# Fitting a minibinder to a phage-associated protein

The target is a phage-associated protein from Gammaproteobacteria: MSAPATAVAKYILDRCAQQGDGEVTPMQLIKLTYVAHAWMLGLTGKPLIDEQVAAWQYGPVIPSLYHEVKHYRSLPVRSIQAPRVDFTQEEKNILDQVVDIYGKFTGIQLSAMTHRPDTPWEITWKRAGKNAAIPNDLIETFYKAKAARGKDAATLEH

The starting design is an 81-residue minibinder: SKKELKAFKKAYKELVKIFRKNGKNLSAQIKLAEKLEGKKNLKQVGESILKAVKRAEKDPSNTLTTFIMLLSMMDEFIALQ

Computed backbone of the complex, before any changes:
Amino acid sequence: MSAPATAVAKYILDRCAQQGDGEVTPMQLIKLTYVAHAWMLGLTGKPLIDEQVAAWQYGPVIPSLYHEVKHYRSLPVRSIQAPRVDFTQEEKNILDQVVDIYGKFTGIQLSAMTHRPDTPWEITWKRAGKNAAIPNDLIETFYKAKAARGKDAATLEH
Amino acid sequence: SKKELKAFKKAYKELVKIFRKNGKNLSAQIKLAEKLEGKKNLKQVGESILKAVKRAEKDPSNTLTTFIMLLSMMDEFIALQ
Repeated sequence: MSAPATAVAKYILDRCAQQGDGEVTPMQLIKLTYVAHAWMLGLTGKPLIDEQVAAWQYGPVIPSLYHEVKHYRSLPVRSIQAPRVDFTQEEKNILDQVVDIYGKFTGIQLSAMTHRPDTPWEITWKRAGKNAAIPNDLIETFYKAKAARGKDAATLEH
Repeated sequence: SKKELKAFKKAYKELVKIFRKNGKNLSAQIKLAEKLEGKKNLKQVGESILKAVKRAEKDPSNTLTTFIMLLSMMDEFIALQ
């Protein structure tokens, strides 16, 4: 079951606070939300967010989430107004893993990671231009390939 | 710098080797993460490794997906250097 991007972002924000890692900037939060959605697609084939991801100049963005947090500019996000969502255990596992693995990188670093050549962002940006919807099928295919490479690395040379 | 990139690539290969041979040799992984956290320019990667290892220790059923995400992040980090 997919959810509003703001609900996913609120989970991420609360998780970062629980770990004492503290500060999450708007760009960082937007990119973490995208990465969680992307891994959910790649690992399970199911979307995490029920909104389209847009291709903006500095990478993938979820416009509704951007508008919710843009008033913080580059300062830490304090709170997010979001509907309450009871995430499944599978969704919580992916969200927690994304926070643990990606949560220490800055918004700039996460932006650089997600708008590299041959990413779903670049394909969409070059094909359709700014603000074009990045298809979930493209994100899924890209992250499924990442998952397959990691599985091969874990098992290949036994 | 080239020296830092070389050290990171060595740590990456070492991590893959540990996961492949042991699956969940968490003591070796924690030691590697602590070593990386001591290096100024690799602190974020070391913290990510440590958190990923602690998660896998706490919930072993998610060890493979944790490893997959960690390797993907490390590949992306290397590509940016």

The site centres on a hydrophobic patch formed by target W39, I101, Y102, F105 and M113, with acidic D21, D96 and D100 along one edge and K146 on another. The binder lays helix 4 across the patch, while helix 3 faces the acidic edge.

All structures and outcomes here are computed, and none has been confirmed by experiment. Each variant adds swaps to the running best, initially the starting design, and only a variant that improves on it is carried forward.

## The rim of the site

Problem: Would the R20Y, S48M, R55H variant be expected to bind less well than the running best?

Solution: Yes, it is predicted to bind less well. Y20 loses arginine's hydrogen bond to the backbone of target A153, and M48 trades serine's bond to the backbone of target I101 for wider packing. H55 gives up salt bridges to target D96 and D100. The added packing probably cannot repay these polar losses.

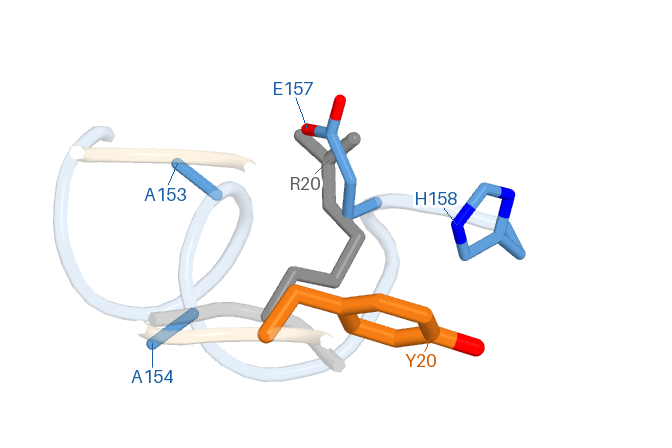
R20Y is shown with the old side chain in gray, the new one in orange, and target A153, E157 and H158 in blue. Dashes in these pictures mark polar contacts in a single prediction; the text goes by what most predictions agree on, which may be fewer bonds.

Problem: Rank A28K, K51R, L80I against the running best: which has the stronger predicted binding?

Solution: The variant is predicted to be stronger and becomes the running best. R51 keeps the salt bridge to target D21 and adds packing against K104. I80 extends its reach from target A112 and M113 to R116, while loop residue 28 still makes no lasting contact. Broader contact at the rim may explain the gain.

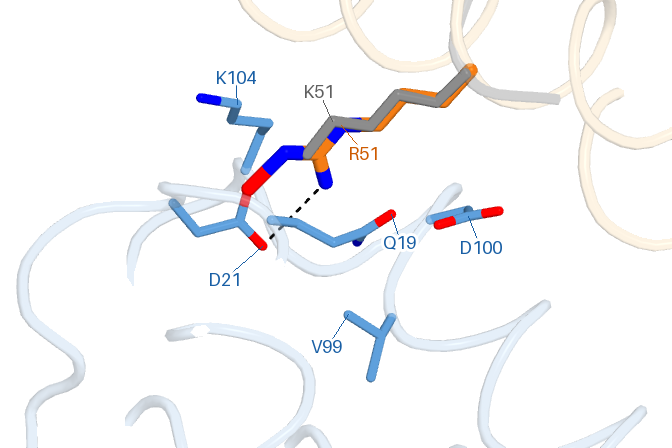
K51R is shown with target D21, D100 and K104.

## Helix 4 and the hydrophobic patch

Problem: Do R20P, F67I and M69F tend to improve or spoil modelled binding?

Solution: They are predicted to spoil it. P20 loses contact with target A154, and I67 only grazes it. F69 reaches additional target residues, L43 and I94, but binder T65 loses its hydrogen bond to target Q97. Proline may also disturb helix 1.

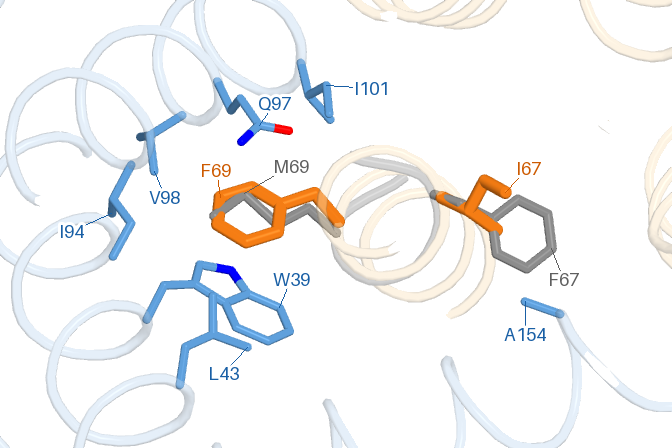
M69F and F67I are shown with target W39, L43, I101 and A154.

Problem: Were the binder to carry N62R, T65N, I68W and E76W, how would it fare?

Solution: Likely far worse than the running best, with no reliable placement on the target. Previously, T65 bonded to target Q97, I68 fitted between target W39 and A147, and E76 paired with target Y102 and K146. Two tryptophans may be too bulky here.

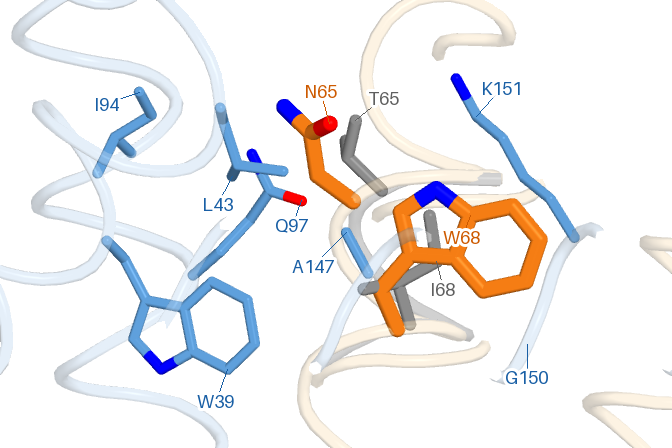
I68W and T65N are shown with target W39, Q97 and A147.

Problem: Would M69I, L70I and E76I weaken predicted binding?

Solution: Yes, greatly, and the modelled complex becomes uncertain. M69 had rested on target W39 and I101, with L70 skimming the latter. Isoleucine at 76 can supply neither glutamate's hydrogen bond to target Y102 nor its salt bridge to K146, a plausible cost.

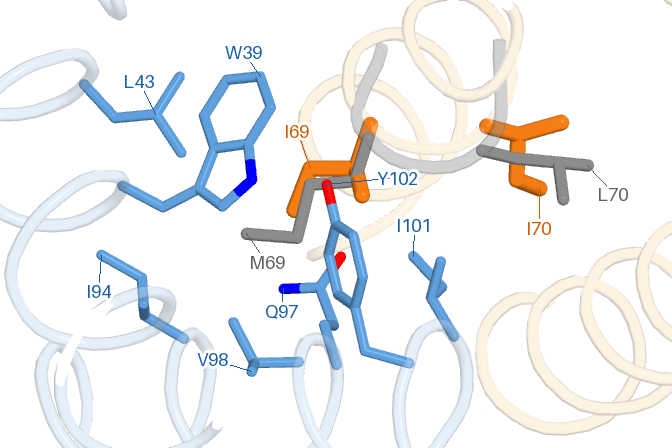
M69I and L70I are shown with target W39, V98 and I101.

Problem: Between E47G, I68L, L70E and the running best, which is computed to bind more strongly?

Solution: The running best, by a wide predicted margin. G47 loses target K104, and the differently branched L68 loses target W39. E70 brings a charge against hydrophobic target I101, which is probably costly. Binder Q44 also lets go of target F105 and Q109.

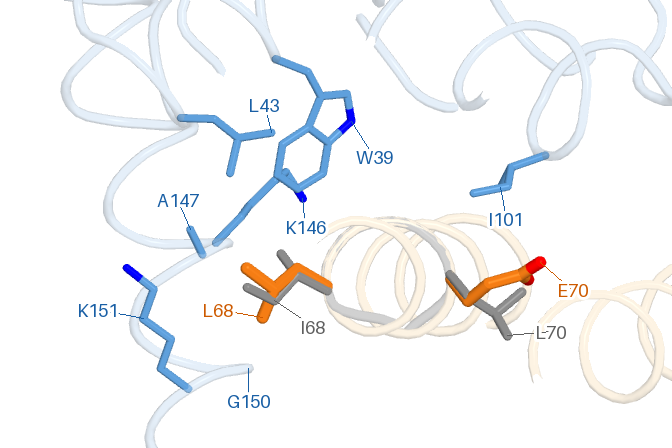
I68L and L70E are shown with target W39, I101 and A147.

Problem: Could you tell me whether R51K, N62S, S72P and E76I help or harm predicted binding?

Solution: The predicted harm is large, and no trustworthy complex emerges. S72 lay against target W39, and proline there could kink helix 4. I76 again removes the partner of target Y102 and K146. The effects of K51 and S62 cannot be separated from these.

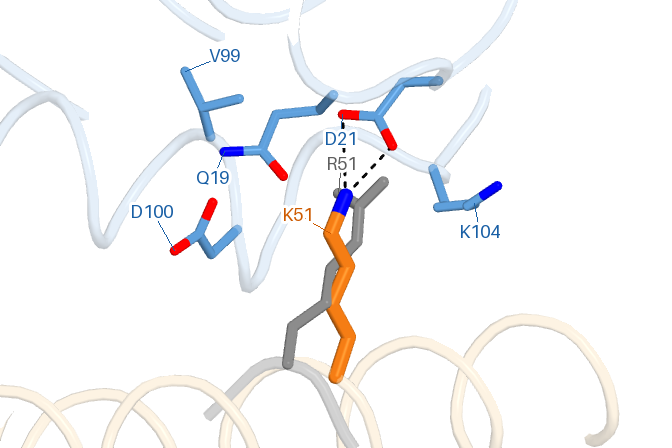
R51K is shown with target D21, D100 and K104.

Problem: How would a binder carrying K24L, M69I and F77I fare?

Solution: Likely better, and it becomes the running best. I69 keeps target W39, Q97 and I101 while exchanging V98 for L43 and Y102, so a branched side chain may suit this pocket. I77 retains target F105 and M113. L24 brushes target A154, and neighbouring binder N25 gains hydrogen bonds to the target backbone. M69I's earlier failure therefore probably involved its companion swaps.

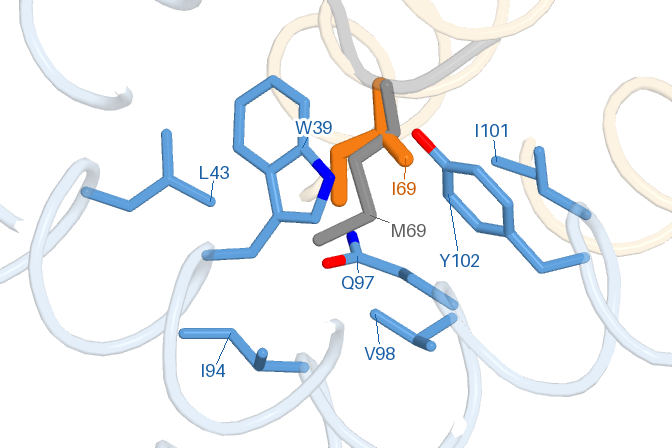
M69I is shown with target W39, L43, I101 and Y102.

Problem: Would the I69V, M73N, I77F variant be expected to bind less well?

Solution: Yes, far less well in the prediction, and the binder shifts position. The smaller V69 keeps only target W39 among its former partners. N73 leaves target I101, Y102 and F105 to hydrogen-bond with K146 and R149. Although F77 packs widely, the centre seems to need its larger nonpolar side chains.

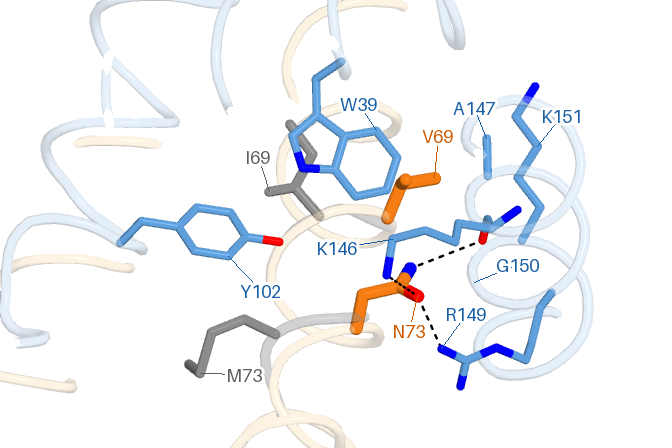
I69V and M73N are shown with target W39, K146 and R149.

## Helix 3 and the loops

Problem: Rank L24F, S48E, R55Y against the running best: which has the stronger modelled binding?

Solution: The running best is predicted to be far stronger, and the variant cannot be placed reliably. Glutamate cannot donate the hydrogen bond that S48 gave the backbone of target I101, and tyrosine lacks R55's charge for target D96 and D100. These losses may matter more than the change at lightly engaged L24.

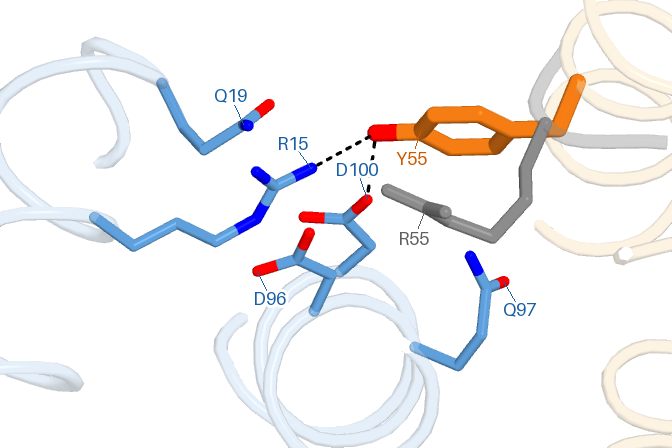
R55Y is shown with target R15, D96 and D100.

Problem: Do S27D, K39L, N41S and N62L tend to improve or spoil computed binding?

Solution: They are predicted to improve it, and all are carried forward. L62 rests on target N93, which asparagine only grazed. Yet D27 and L39 make no lasting target contact, S41 loses a hydrogen bond to target Q109, and binder R55 loses its bridge to target D96. The contacts do not readily explain this gain.

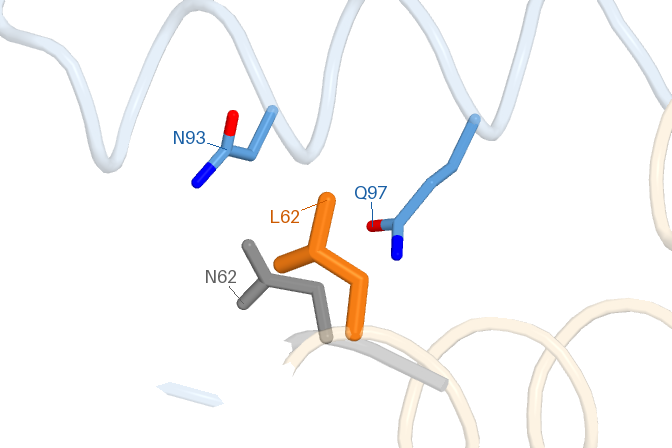
N62L is shown with target N93 and Q97.

## Around target I101

Problem: Were the binder to carry F67L, L70V and D75E, how would it compare?

Solution: Likely worse than the running best. L67 loses the ring's contacts with target A153 and A154, while V70 stays on target I101. E75 gains a salt bridge to target R149, apparently too little to compensate.

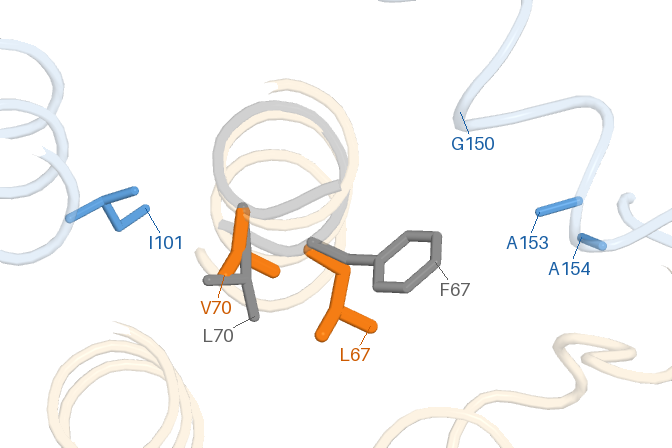
F67L and L70V are shown with target I101, A153 and A154.

Problem: Would F19A, V53A, I69M and L70T lower predicted affinity?

Solution: Yes, it is predicted to fall. M69 regains target V98 but loses L43 and Y102, and T70 scarcely reaches target I101. Positions 19 and 53 have no stable target contact, so the alanines may instead loosen the binder's own packing.

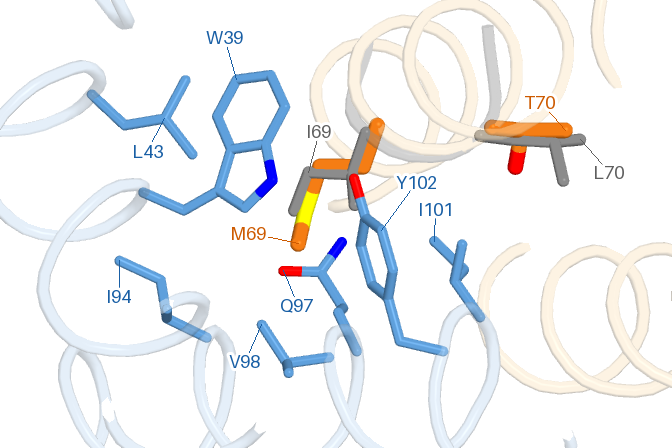
I69M and L70T are shown with target L43, I101 and Y102.

## The polar borders of the patch

Problem: Which is expected to bind more strongly, E47D, R51V, I77G or the running best?

Solution: The prediction strongly favors the running best. D47 still meets target K104, but V51 loses the salt bridge to target D21. G77 gives up target F105 and most contact with M113, and glycine may also destabilize helix 4.

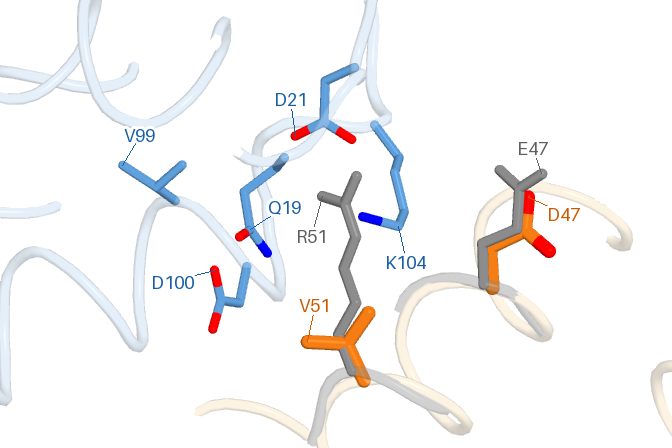
R51V and E47D are shown with target D21, D100 and K104.

Problem: Could you say whether R55K, L62F and T65F improve or spoil modelled binding?

Solution: They are predicted to spoil it badly, leaving the binder's position unresolved. F65 cannot make threonine's hydrogen bond to target Q97, and two new rings may crowd the area around target N93. K55 keeps the charge but may not reproduce arginine's fit against target D100.

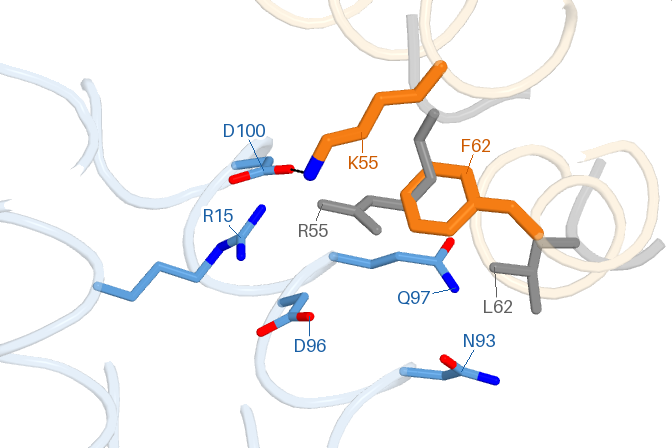
R55K and L62F are shown with target N93, D96 and D100.

Problem: How would the binder fare with T65I, M73F and D75R?

Solution: Likely worse than the running best. I65 loses the hydrogen bond to target Q97, and R75 puts a positive charge near target R149, where repulsion is plausible. F73 adds target M113, but binder I69 loses target Y102, perhaps through crowding.

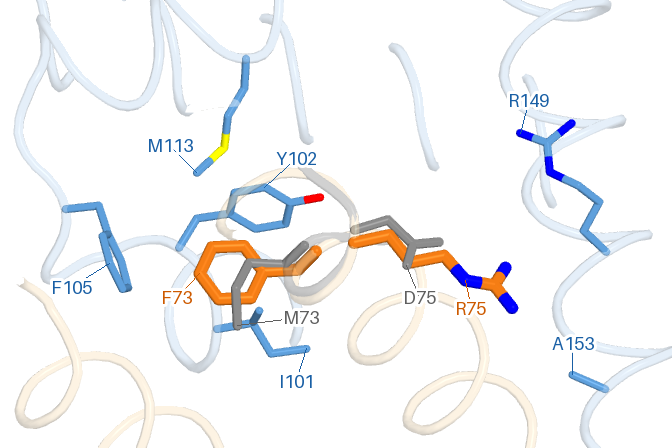
M73F and D75R are shown with target Y102, M113 and R149.

Problem: Would the L24K, R51K, E76D variant be predicted to bind less well?

Solution: Yes, predicted binding is far weaker. K24 loses target A154, and K51 keeps its bridge to target D21 but stops packing against K104. The shorter D76 bridges target R116 and K146 yet loses the hydrogen bond to Y102. This suggests that reach matters as well as charge.

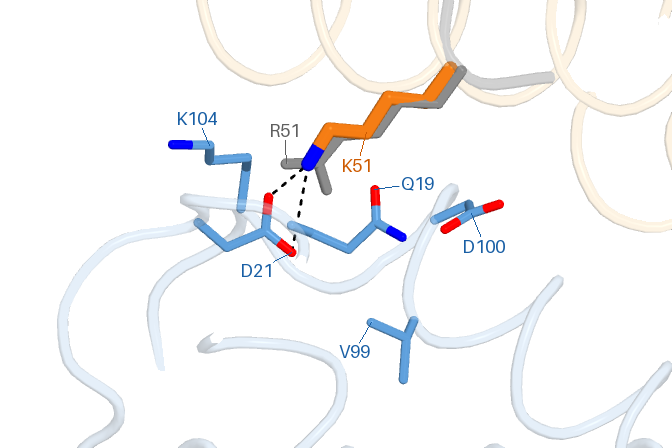
R51K is shown with target Q19, D21 and K104.

Problem: Rank T65H, S72Y, E76W against the running best: which has the higher computed affinity?

Solution: The running best is predicted to be far ahead, and the variant finds no dependable fit. Large rings replace T65, which bonded to target Q97, and S72 and E76, which both engaged target K146. Crowding and lost polar pairing are likely causes.

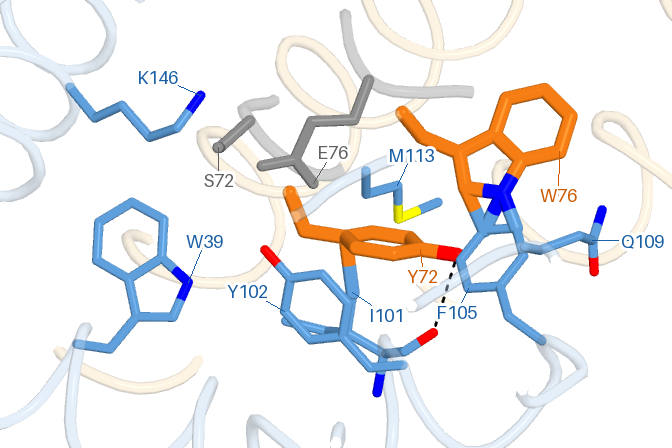
S72Y and E76W are shown with target W39, Y102 and K146.

Problem: Do N25I, R51Y and R55K tend to help or harm predicted binding?

Solution: They are predicted to harm it greatly. I25 touches target L156 but loses the backbone hydrogen bond to T155. Y51 forfeits the salt bridge to target D21, and K55 only brushes target D100. Releasing the acidic edge probably contributes.

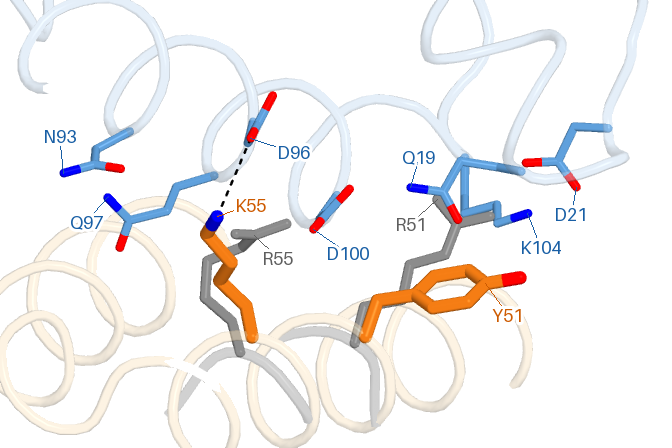
R51Y and R55K are shown with target D21, D96 and D100.

## The whole interface

The best design overall, predicted to bind far better than the start, is: SKKELKAFKKAYKELVKIFRKNGLNLDKQIKLAEKLEGLKSLKQVGESILRAVKRAEKDPSLTLTTFIILLSMMDEIIAIQ

It carries K24L, S27D, A28K, K39L, N41S, K51R, N62L, M69I, F77I and L80I.

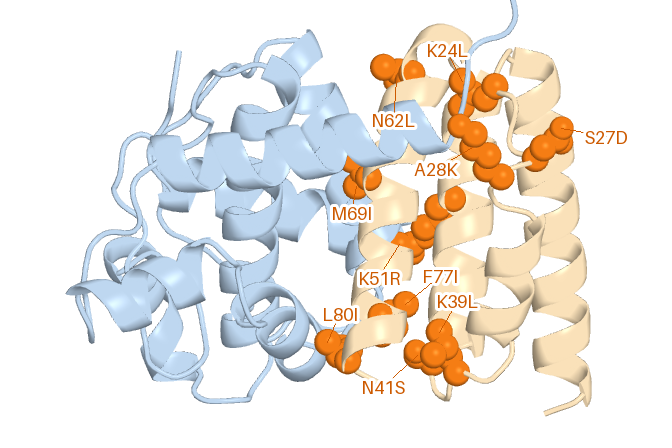
The final complex shows the target in pale blue and the binder in pale orange, with side chains changed from the start as orange spheres.

Because swaps always come in groups, preferences at single positions are inferences. The predictions favor a closely fitted nonpolar face on helix 4. Binder I68 and I69 sit on target W39, L70 and M73 on target I101, and I77 and I80 on target M113. Binder F67 and L24 cover target A154.

Around that face, the predictions favor polar side chains of suitable length. Binder E76 reaches both target Y102 and K146, while R51 and R55 pair with target D21 and D100. The small hydroxyl-bearing S48, T65 and S72 bond to the target's I101 backbone, Q97 and K146, respectively.

The predictions argue against large rings at binder positions 65, 68, 72 and 76, polar side chains at 70 and 73, and new proline or glycine in the helices. Even swaps that preserve charge, such as E76D and R55K, appear only in variants predicted to bind far less well.